User: What surface does this nanobody cover on its target, a bacterial plasmid stabilization protein?

Target: MYELRYLEQAKTDLLRIKRYIAKESGSNDVALQYTKKLRQQCQKLAELPGTMGRARPELMEGVRSFPHGNYVILFRYIDSVLEIISIIEGHRDIEELFRQ

Starting binder: QLQLVESGGGLVQAGGSMRLSCAASGTVVTLITGWHRQAPGKQRELVARILLDSLKYDDSVKGRFTISRDNTKNTVYLQMNSLKVEDTAVYYCAAVGLALTPNGRRILYWGQGTQVTVSS

Computed backbone of the complex, before any changes:
Amino acid sequence: MYELRYLEQAKTDLLRIKRYIAKESGSNDVALQYTKKLRQQCQKLAELPGTMGRARPELMEGVRSFPHGNYVILFRYIDSVLEIISIIEGHRDIEELFRQ
Amino acid sequence: QLQLVESGGGLVQAGGSMRLSCAASGTVVTLITGWHRQAPGKQRELVARILLDSLKYDDSVKGRFTISRDNTKNTVYLQMNSLKVEDTAVYYCAAVGLALTPNGRRILYWGQGTQVTVSS
Repeated sequence: MYELRYLEQAKTDLLRIKRYIAKESGSNDVALQYTKKLRQQCQKLAELPGTMGRARPELMEGVRSFPHGNYVILFRYIDSVLEIISIIEGHRDIEELFRQ
Repeated sequence: QLQLVESGGGLVQAGGSMRLSCAASGTVVTLITGWHRQAPGKQRELVARILLDSLKYDDSVKGRFTISRDNTKNTVYLQMNSLKVEDTAVYYCAAVGLALTPNGRRILYWGQGTQVTVSS
């Protein structure tokens, strides 16, 4: 069982996800429940043996990804810590930036 | 910072093939990498991109162009087959980094471009 830690970027990602969902749904409660489920998924990754998700060596050594709805959780296991590196917001936002 | 260097462009006859390379250097990890092109007098358009396991192509190049990645060389390729005169353009490599700025934004990086000319 790993200790769960969020990098600063992952904390920022969660805030951005909450704001986006609140705007799109018109409800802060929907946004809070969604981000609560994302955090619960991160906790589950910390509770399970360390081969969850898909390896992403193209990003960094030891990094893995796990899908949750339209989001992807990027994380790695280091010693006794599961480190949440980033939660990639929906493909649409990244696609829009790339399409400029 | 991230530098993107394109190579492999040049002159090719219609119906021919060409492979473009985009080598990434620097410490920035990329989320999405791909290719845009700009023909003379036209606006720049997306050609193809990789986002993790997801590939996307412009309809005009589907079945003719293939995007791929070699992680050992930090290089993304665009294999262009069955080239047409209308594929003539400057091709730009582009990438979005994983890291956010302090303001919570992602940065879009551009290469310098490589000319592809398809002659009839």

Reply: It covers a helix near each end of the target, strand residues such as L74 and I88, and the loop carrying R54, R56 and L59. Several binder side chains gather around target F98 in the C-terminal helix. All structures and outcomes here are computed, not measured. Numbering is sequential along each chain, not by an antibody scheme.

User: Call the best design so far the template. Does T33Y+R49K+K56Y+L98T improve or worsen binding?

Reply: It worsens predicted binding. In the template, CDR2's R49 forms a salt bridge with target E95, and CDR3's L98 rests against target L74. Binder T33 grazes target F98, and binder K56 sits near the like-charged target R99. The variant has no reliable pose, and no single swap can be blamed.

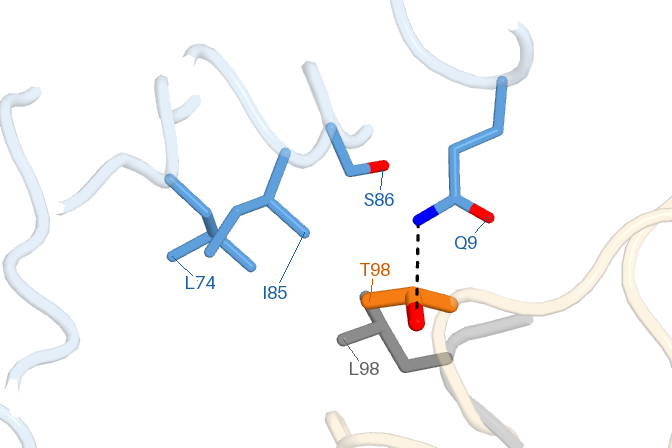
Binder swap L98T near target Q9, L74, I85 and S86, with the old side chain gray, the new one orange and target residues blue. Throughout, dashed lines are the polar contacts of just the one model drawn; the description keeps to bonds found in a majority of the models.

User: Does L98G alone improve affinity?

Reply: No, predicted affinity drops. Binder L98 contacts target L74 and makes a backbone hydrogen bond to target Q9. The new placement is uncertain, but glycine probably gives up that packing and loosens CDR3.

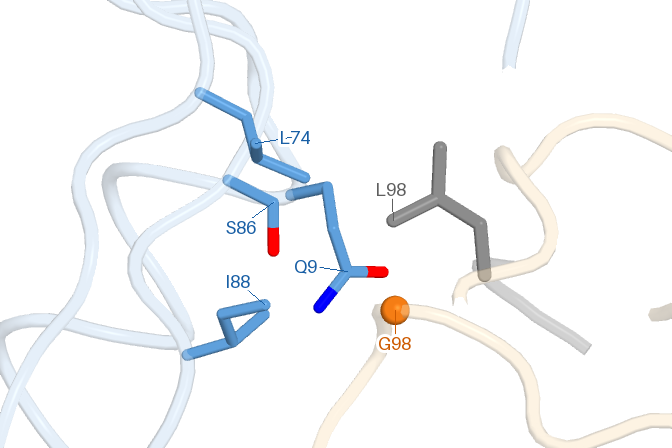
Binder swap L98G near target Q9, L74, S86 and I88.

User: Would ordering T33I+L51Y+L100I+G104D give me a better binder?

Reply: No, a far worse one is predicted. In the template's CDR3, L100 lies against target Q9 and T12, and G104 makes a backbone hydrogen bond to target R16. Binder T33 and L51 only skim the surface. With no dependable pose, the cause stays open.

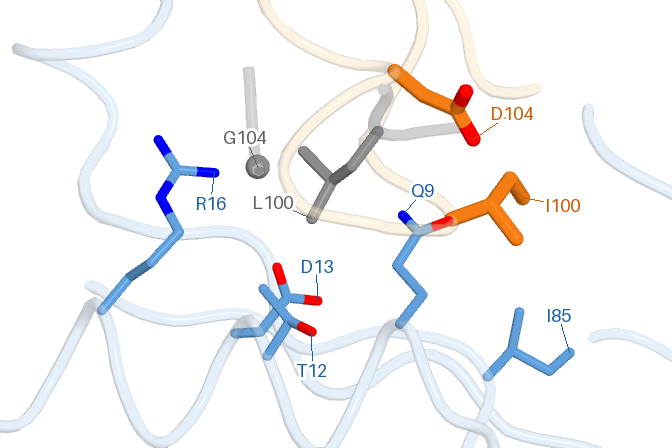
Binder swaps L100I+G104D, laid onto the earlier pose, near target Q9, T12, D13 and R16.

User: Is D53Y+V96A+L100P+R106L an upgrade?

Reply: No, a large predicted downgrade, without a trustworthy pose. It removes the charges pairing binder D53 with target R54 and R56, and binder R106 with target D13 and E89. It also shrinks binder V96 beside target L97 and puts proline into CDR3. Any of these could contribute.

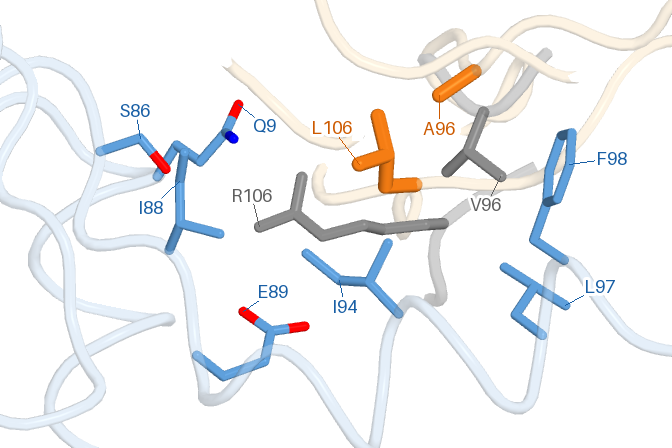
Binder swaps V96A+R106L, laid onto the earlier pose, near target E89, I94, L97 and F98.

User: Does L51T+D53F+A94V+V96A improve or worsen binding?

Reply: It greatly worsens predicted binding. Binder D53 again loses its charge and V96 its bulk, while enlarging binder A94 might crowd target F98. The variant cannot be placed reliably, and this round isolates none of these effects.

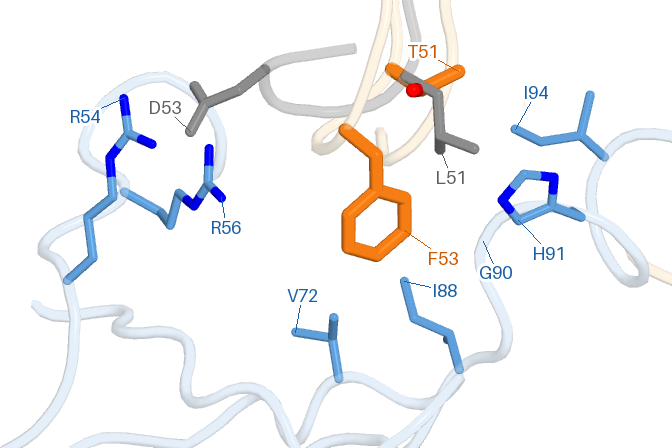
Binder swaps L51T+D53F near target R54, R56, G90 and H91.

User: Does L100E improve affinity?

Reply: Yes, predicted affinity improves, and this becomes the template. The leucine contacts target Q9 and T12, whereas glutamate only brushes Q9, so its own contacts don't explain the gain. The pose shifts, which may matter more: binder L31 moves from target I88 to L59, and binder T33 and R49 settle against target F98 and E95, respectively.

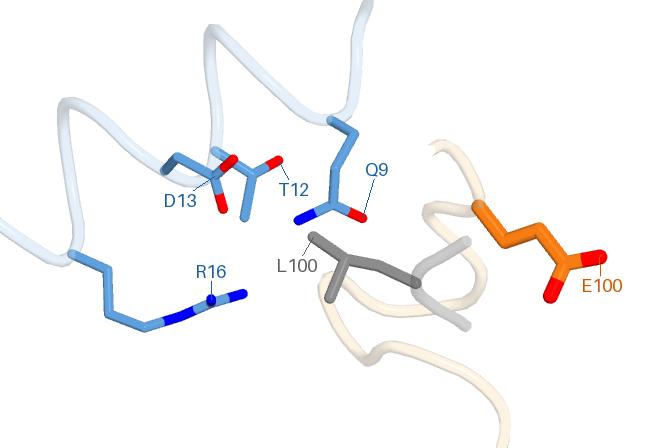
Binder swap L100E near target Q9, T12, D13 and R16.

User: Would ordering R106Y give me a better binder?

Reply: No, a worse one is expected. Tyrosine keeps this CDR3 position's hydrogen bond to target S86, but the salt bridge with target D13 becomes a hydrogen bond. As the pose shifts, its packing moves from target L97 to I94. Losing the charge pair may be costly in this template.

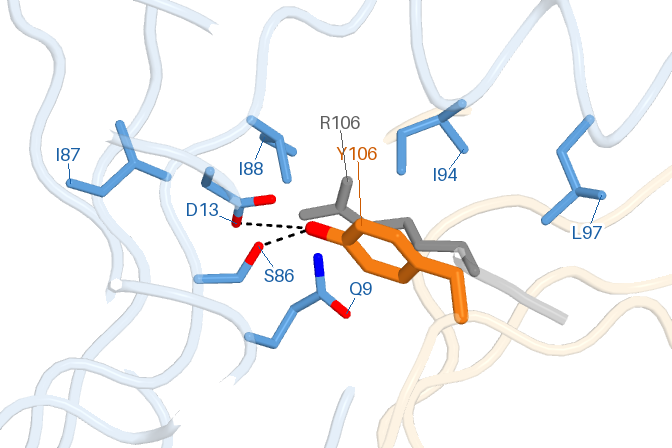
Binder swap R106Y near target Q9, D13, S86, I94 and L97.

User: Is T30R an upgrade?

Reply: No, a predicted downgrade. In CDR1, threonine hardly reaches target L59, while the new residue hydrogen-bonds to the backbones of target E58 and L59. However, binder L31, T33 and L51 lose their respective contacts with target L59, F98 and I94, which may outweigh the gains.

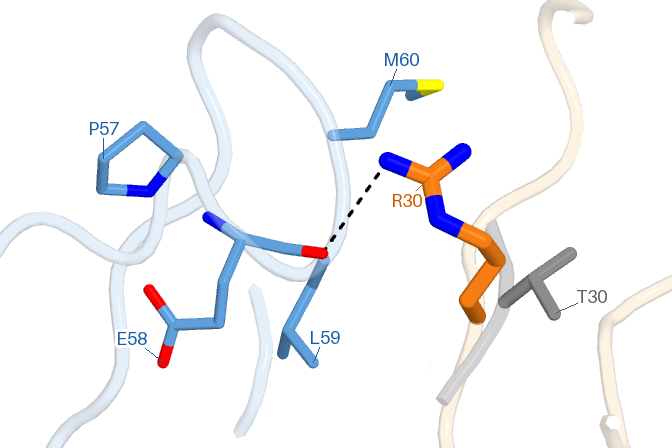
Binder swap T30R near target P57, E58, L59 and M60.

User: Does V96S improve or worsen binding?

Reply: It sharply worsens predicted binding, and no convincing pose emerges. V96 in CDR3 sits against target L97, and a small polar serine probably suits that greasy surface poorly.

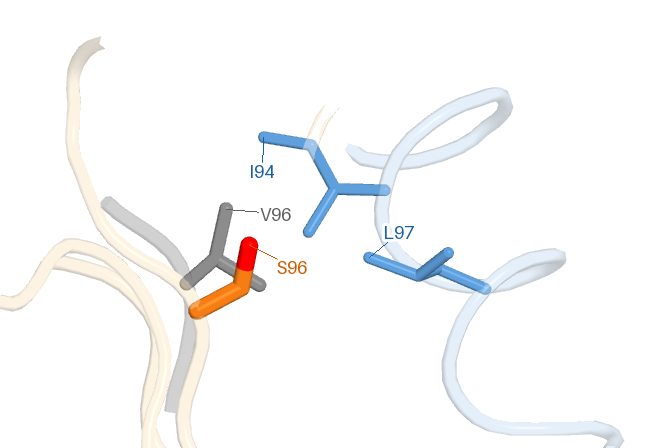
Binder swap V96S near target I94 and L97.

User: Does L98Y improve affinity?

Reply: No, predicted affinity drops steeply. In this template, binder L98 nestles against target L59 and L74, with a backbone hydrogen bond to target S86. Tyrosine may be too bulky, though its placement is unresolved. Given the glycine result, leucine's size seems to fit.

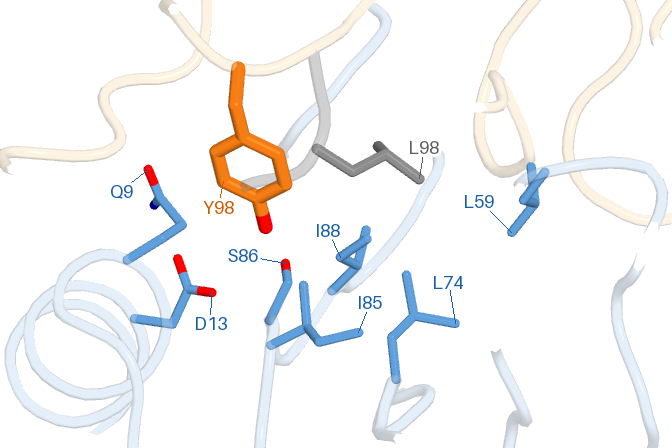
Binder swap L98Y, laid onto the earlier pose, near target L59, L74, I85 and S86.

User: Would ordering L108I give me a better binder?

Reply: No, a much worse one is predicted. L108, late in CDR3, leans on target F98. Isoleucine branches closer to the backbone and may spoil that fit, but there is no firm pose to check.

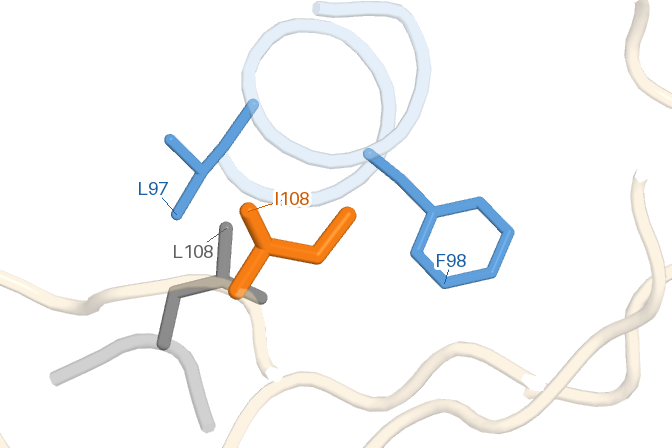
Binder swap L108I near target L97 and F98.

User: Is T30R+L55I+E100L+R106Y an upgrade?

Reply: Yes, a predicted upgrade, and all four swaps enter the template. The pose shifts, and where glutamate grazed target Q9, the restored binder L100 finds a new site against target M60, R76 and I85. Binder R30 bonds backbone to backbone with target L59. Binder Y106 replaces the salt bridge to target D13 with a hydrogen bond and lies against target Q9, S86 and I94. Binder position 55 makes no lasting contact either way.

T30R and R106Y each hurt alone, so their effects seem to depend on context. No one swap earns the credit.

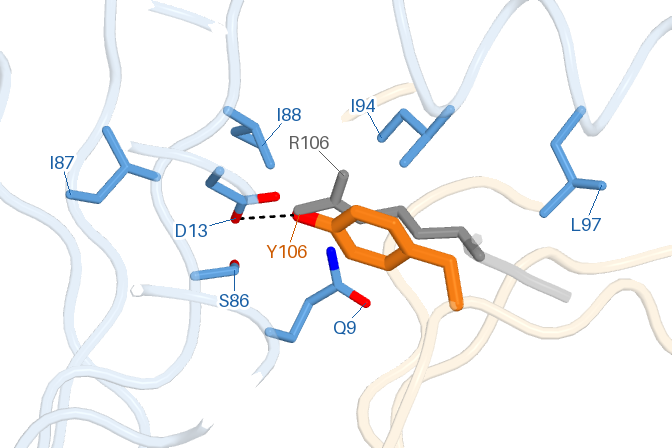
Binder swap R106Y near target Q9, D13, S86, I88 and I94.

User: Does R105Q improve or worsen binding?

Reply: It worsens predicted binding by a wide margin. R105 in CDR3 only brushes target Q9, and glutamine holds no contact, so the effect looks indirect. Binder R30 loses its backbone bond to target L59, while binder L98 and L100 leave target I85 and M60, respectively.

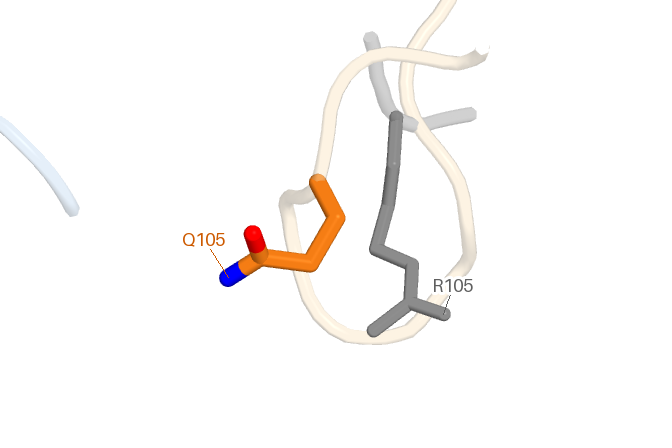
Binder swap R105Q, with the old binder laid onto the new pose and no target residue close enough to draw.

User: Does L52Y improve affinity?

Reply: No, predicted affinity falls heavily. L52 in CDR2 fits among target R56, L59, V72 and I88. The variant's pose is uncertain, but a larger ring with a polar tip may not fit this mostly hydrophobic spot.

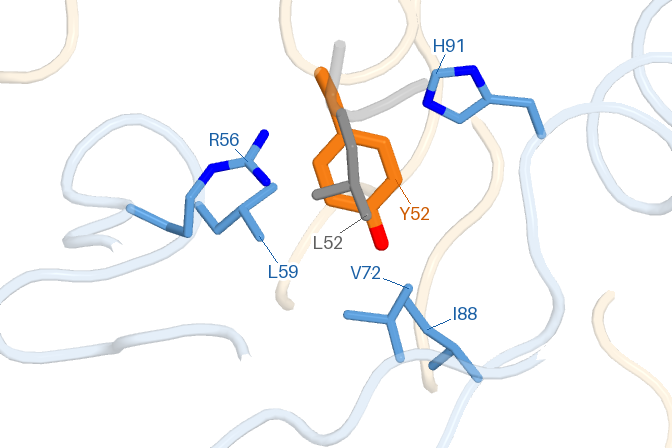
Binder swap L52Y near target R56, L59, V72 and I88.

User: Would ordering R105D give me a better binder?

Reply: No, a far worse one is expected. Like glutamine, aspartate makes no stable target contact. Again binder R30 loses its bond to target L59, and binder L98 leaves target I85. Arginine may help maintain CDR3's shape.

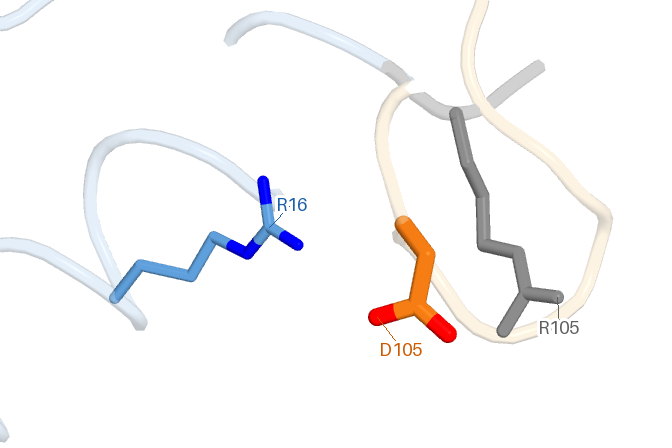
Binder swap R105D near target R16, with the old binder laid onto the new pose.

User: Is N103G an upgrade?

Reply: Yes, a predicted upgrade, and it joins the template. Neither residue keeps a hold on the target, so contacts don't explain it. Glycine might ease a turn in CDR3.

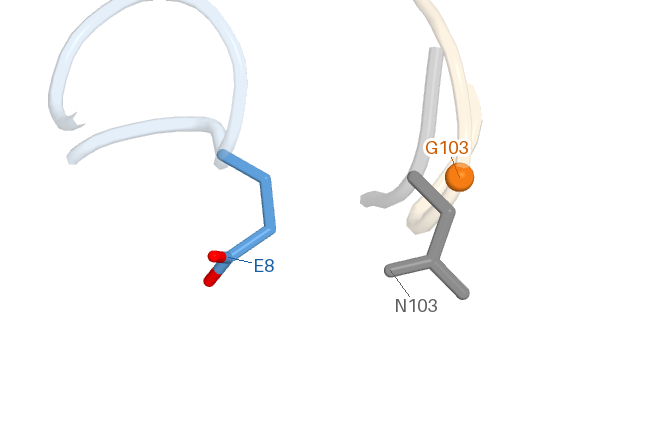
Binder swap N103G near target E8.

User: Does I107Q improve or worsen binding?

Reply: Neither; predicted binding is about the same, and the template keeps I107. Both side chains only skim target L97, which may be why this CDR3 position tolerates the swap.

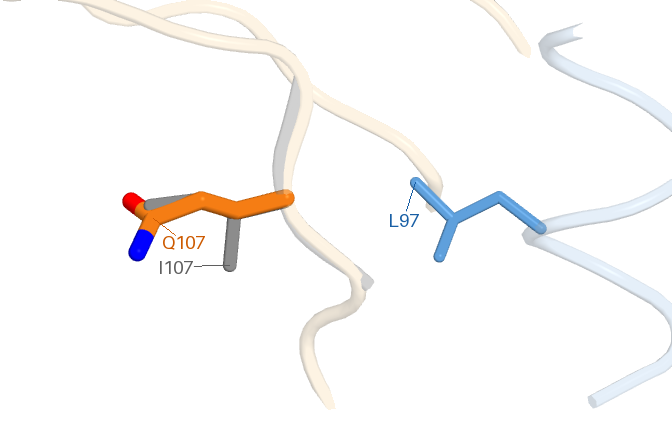
Binder swap I107Q near target L97.

User: Which design is best overall?

Reply: The one carrying T30R+L55I+N103G+R106Y, with position 100 back at leucine. It is predicted to bind far better than the start, with moderate confidence in the interface.

Final binder: QLQLVESGGGLVQAGGSMRLSCAASGTVVRLITGWHRQAPGKQRELVARILLDSIKYDDSVKGRFTISRDNTKNTVYLQMNSLKVEDTAVYYCAAVGLALTPGGRYILYWGQGTQVTVSS

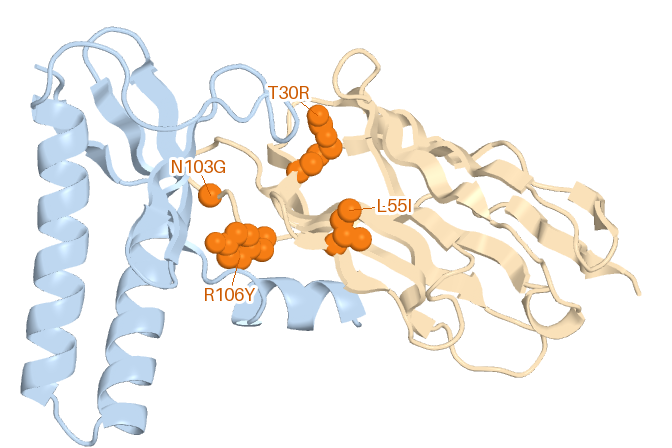
The final complex, with the target pale blue, the binder pale orange and side chains that differ from the start as orange spheres.

User: What does this target want from a binder?

Reply: The predictions favor hydrophobic cover over target I94, L97 and F98, supplied by binder L31, I32, L46, A94, V96 and L108, with H36 alongside. They also favor binder leucines at 52 and 98 against the target's strands and, in the final pose, at 100.

The favored design pairs binder D53 with target R54 and R56, binder R49 with target E95, and binder R69 with target E58, though no round tests these alone. Binder R30 and Y106 add hydrogen bonds but are favored only within the combined swap. Within CDR3, R105 and G103 are preferred despite little or no contact.

The predictions argue against tyrosine at binder 52 or 98, glycine at 98, serine at 96, glutamine or aspartate at 105, and even isoleucine at 108.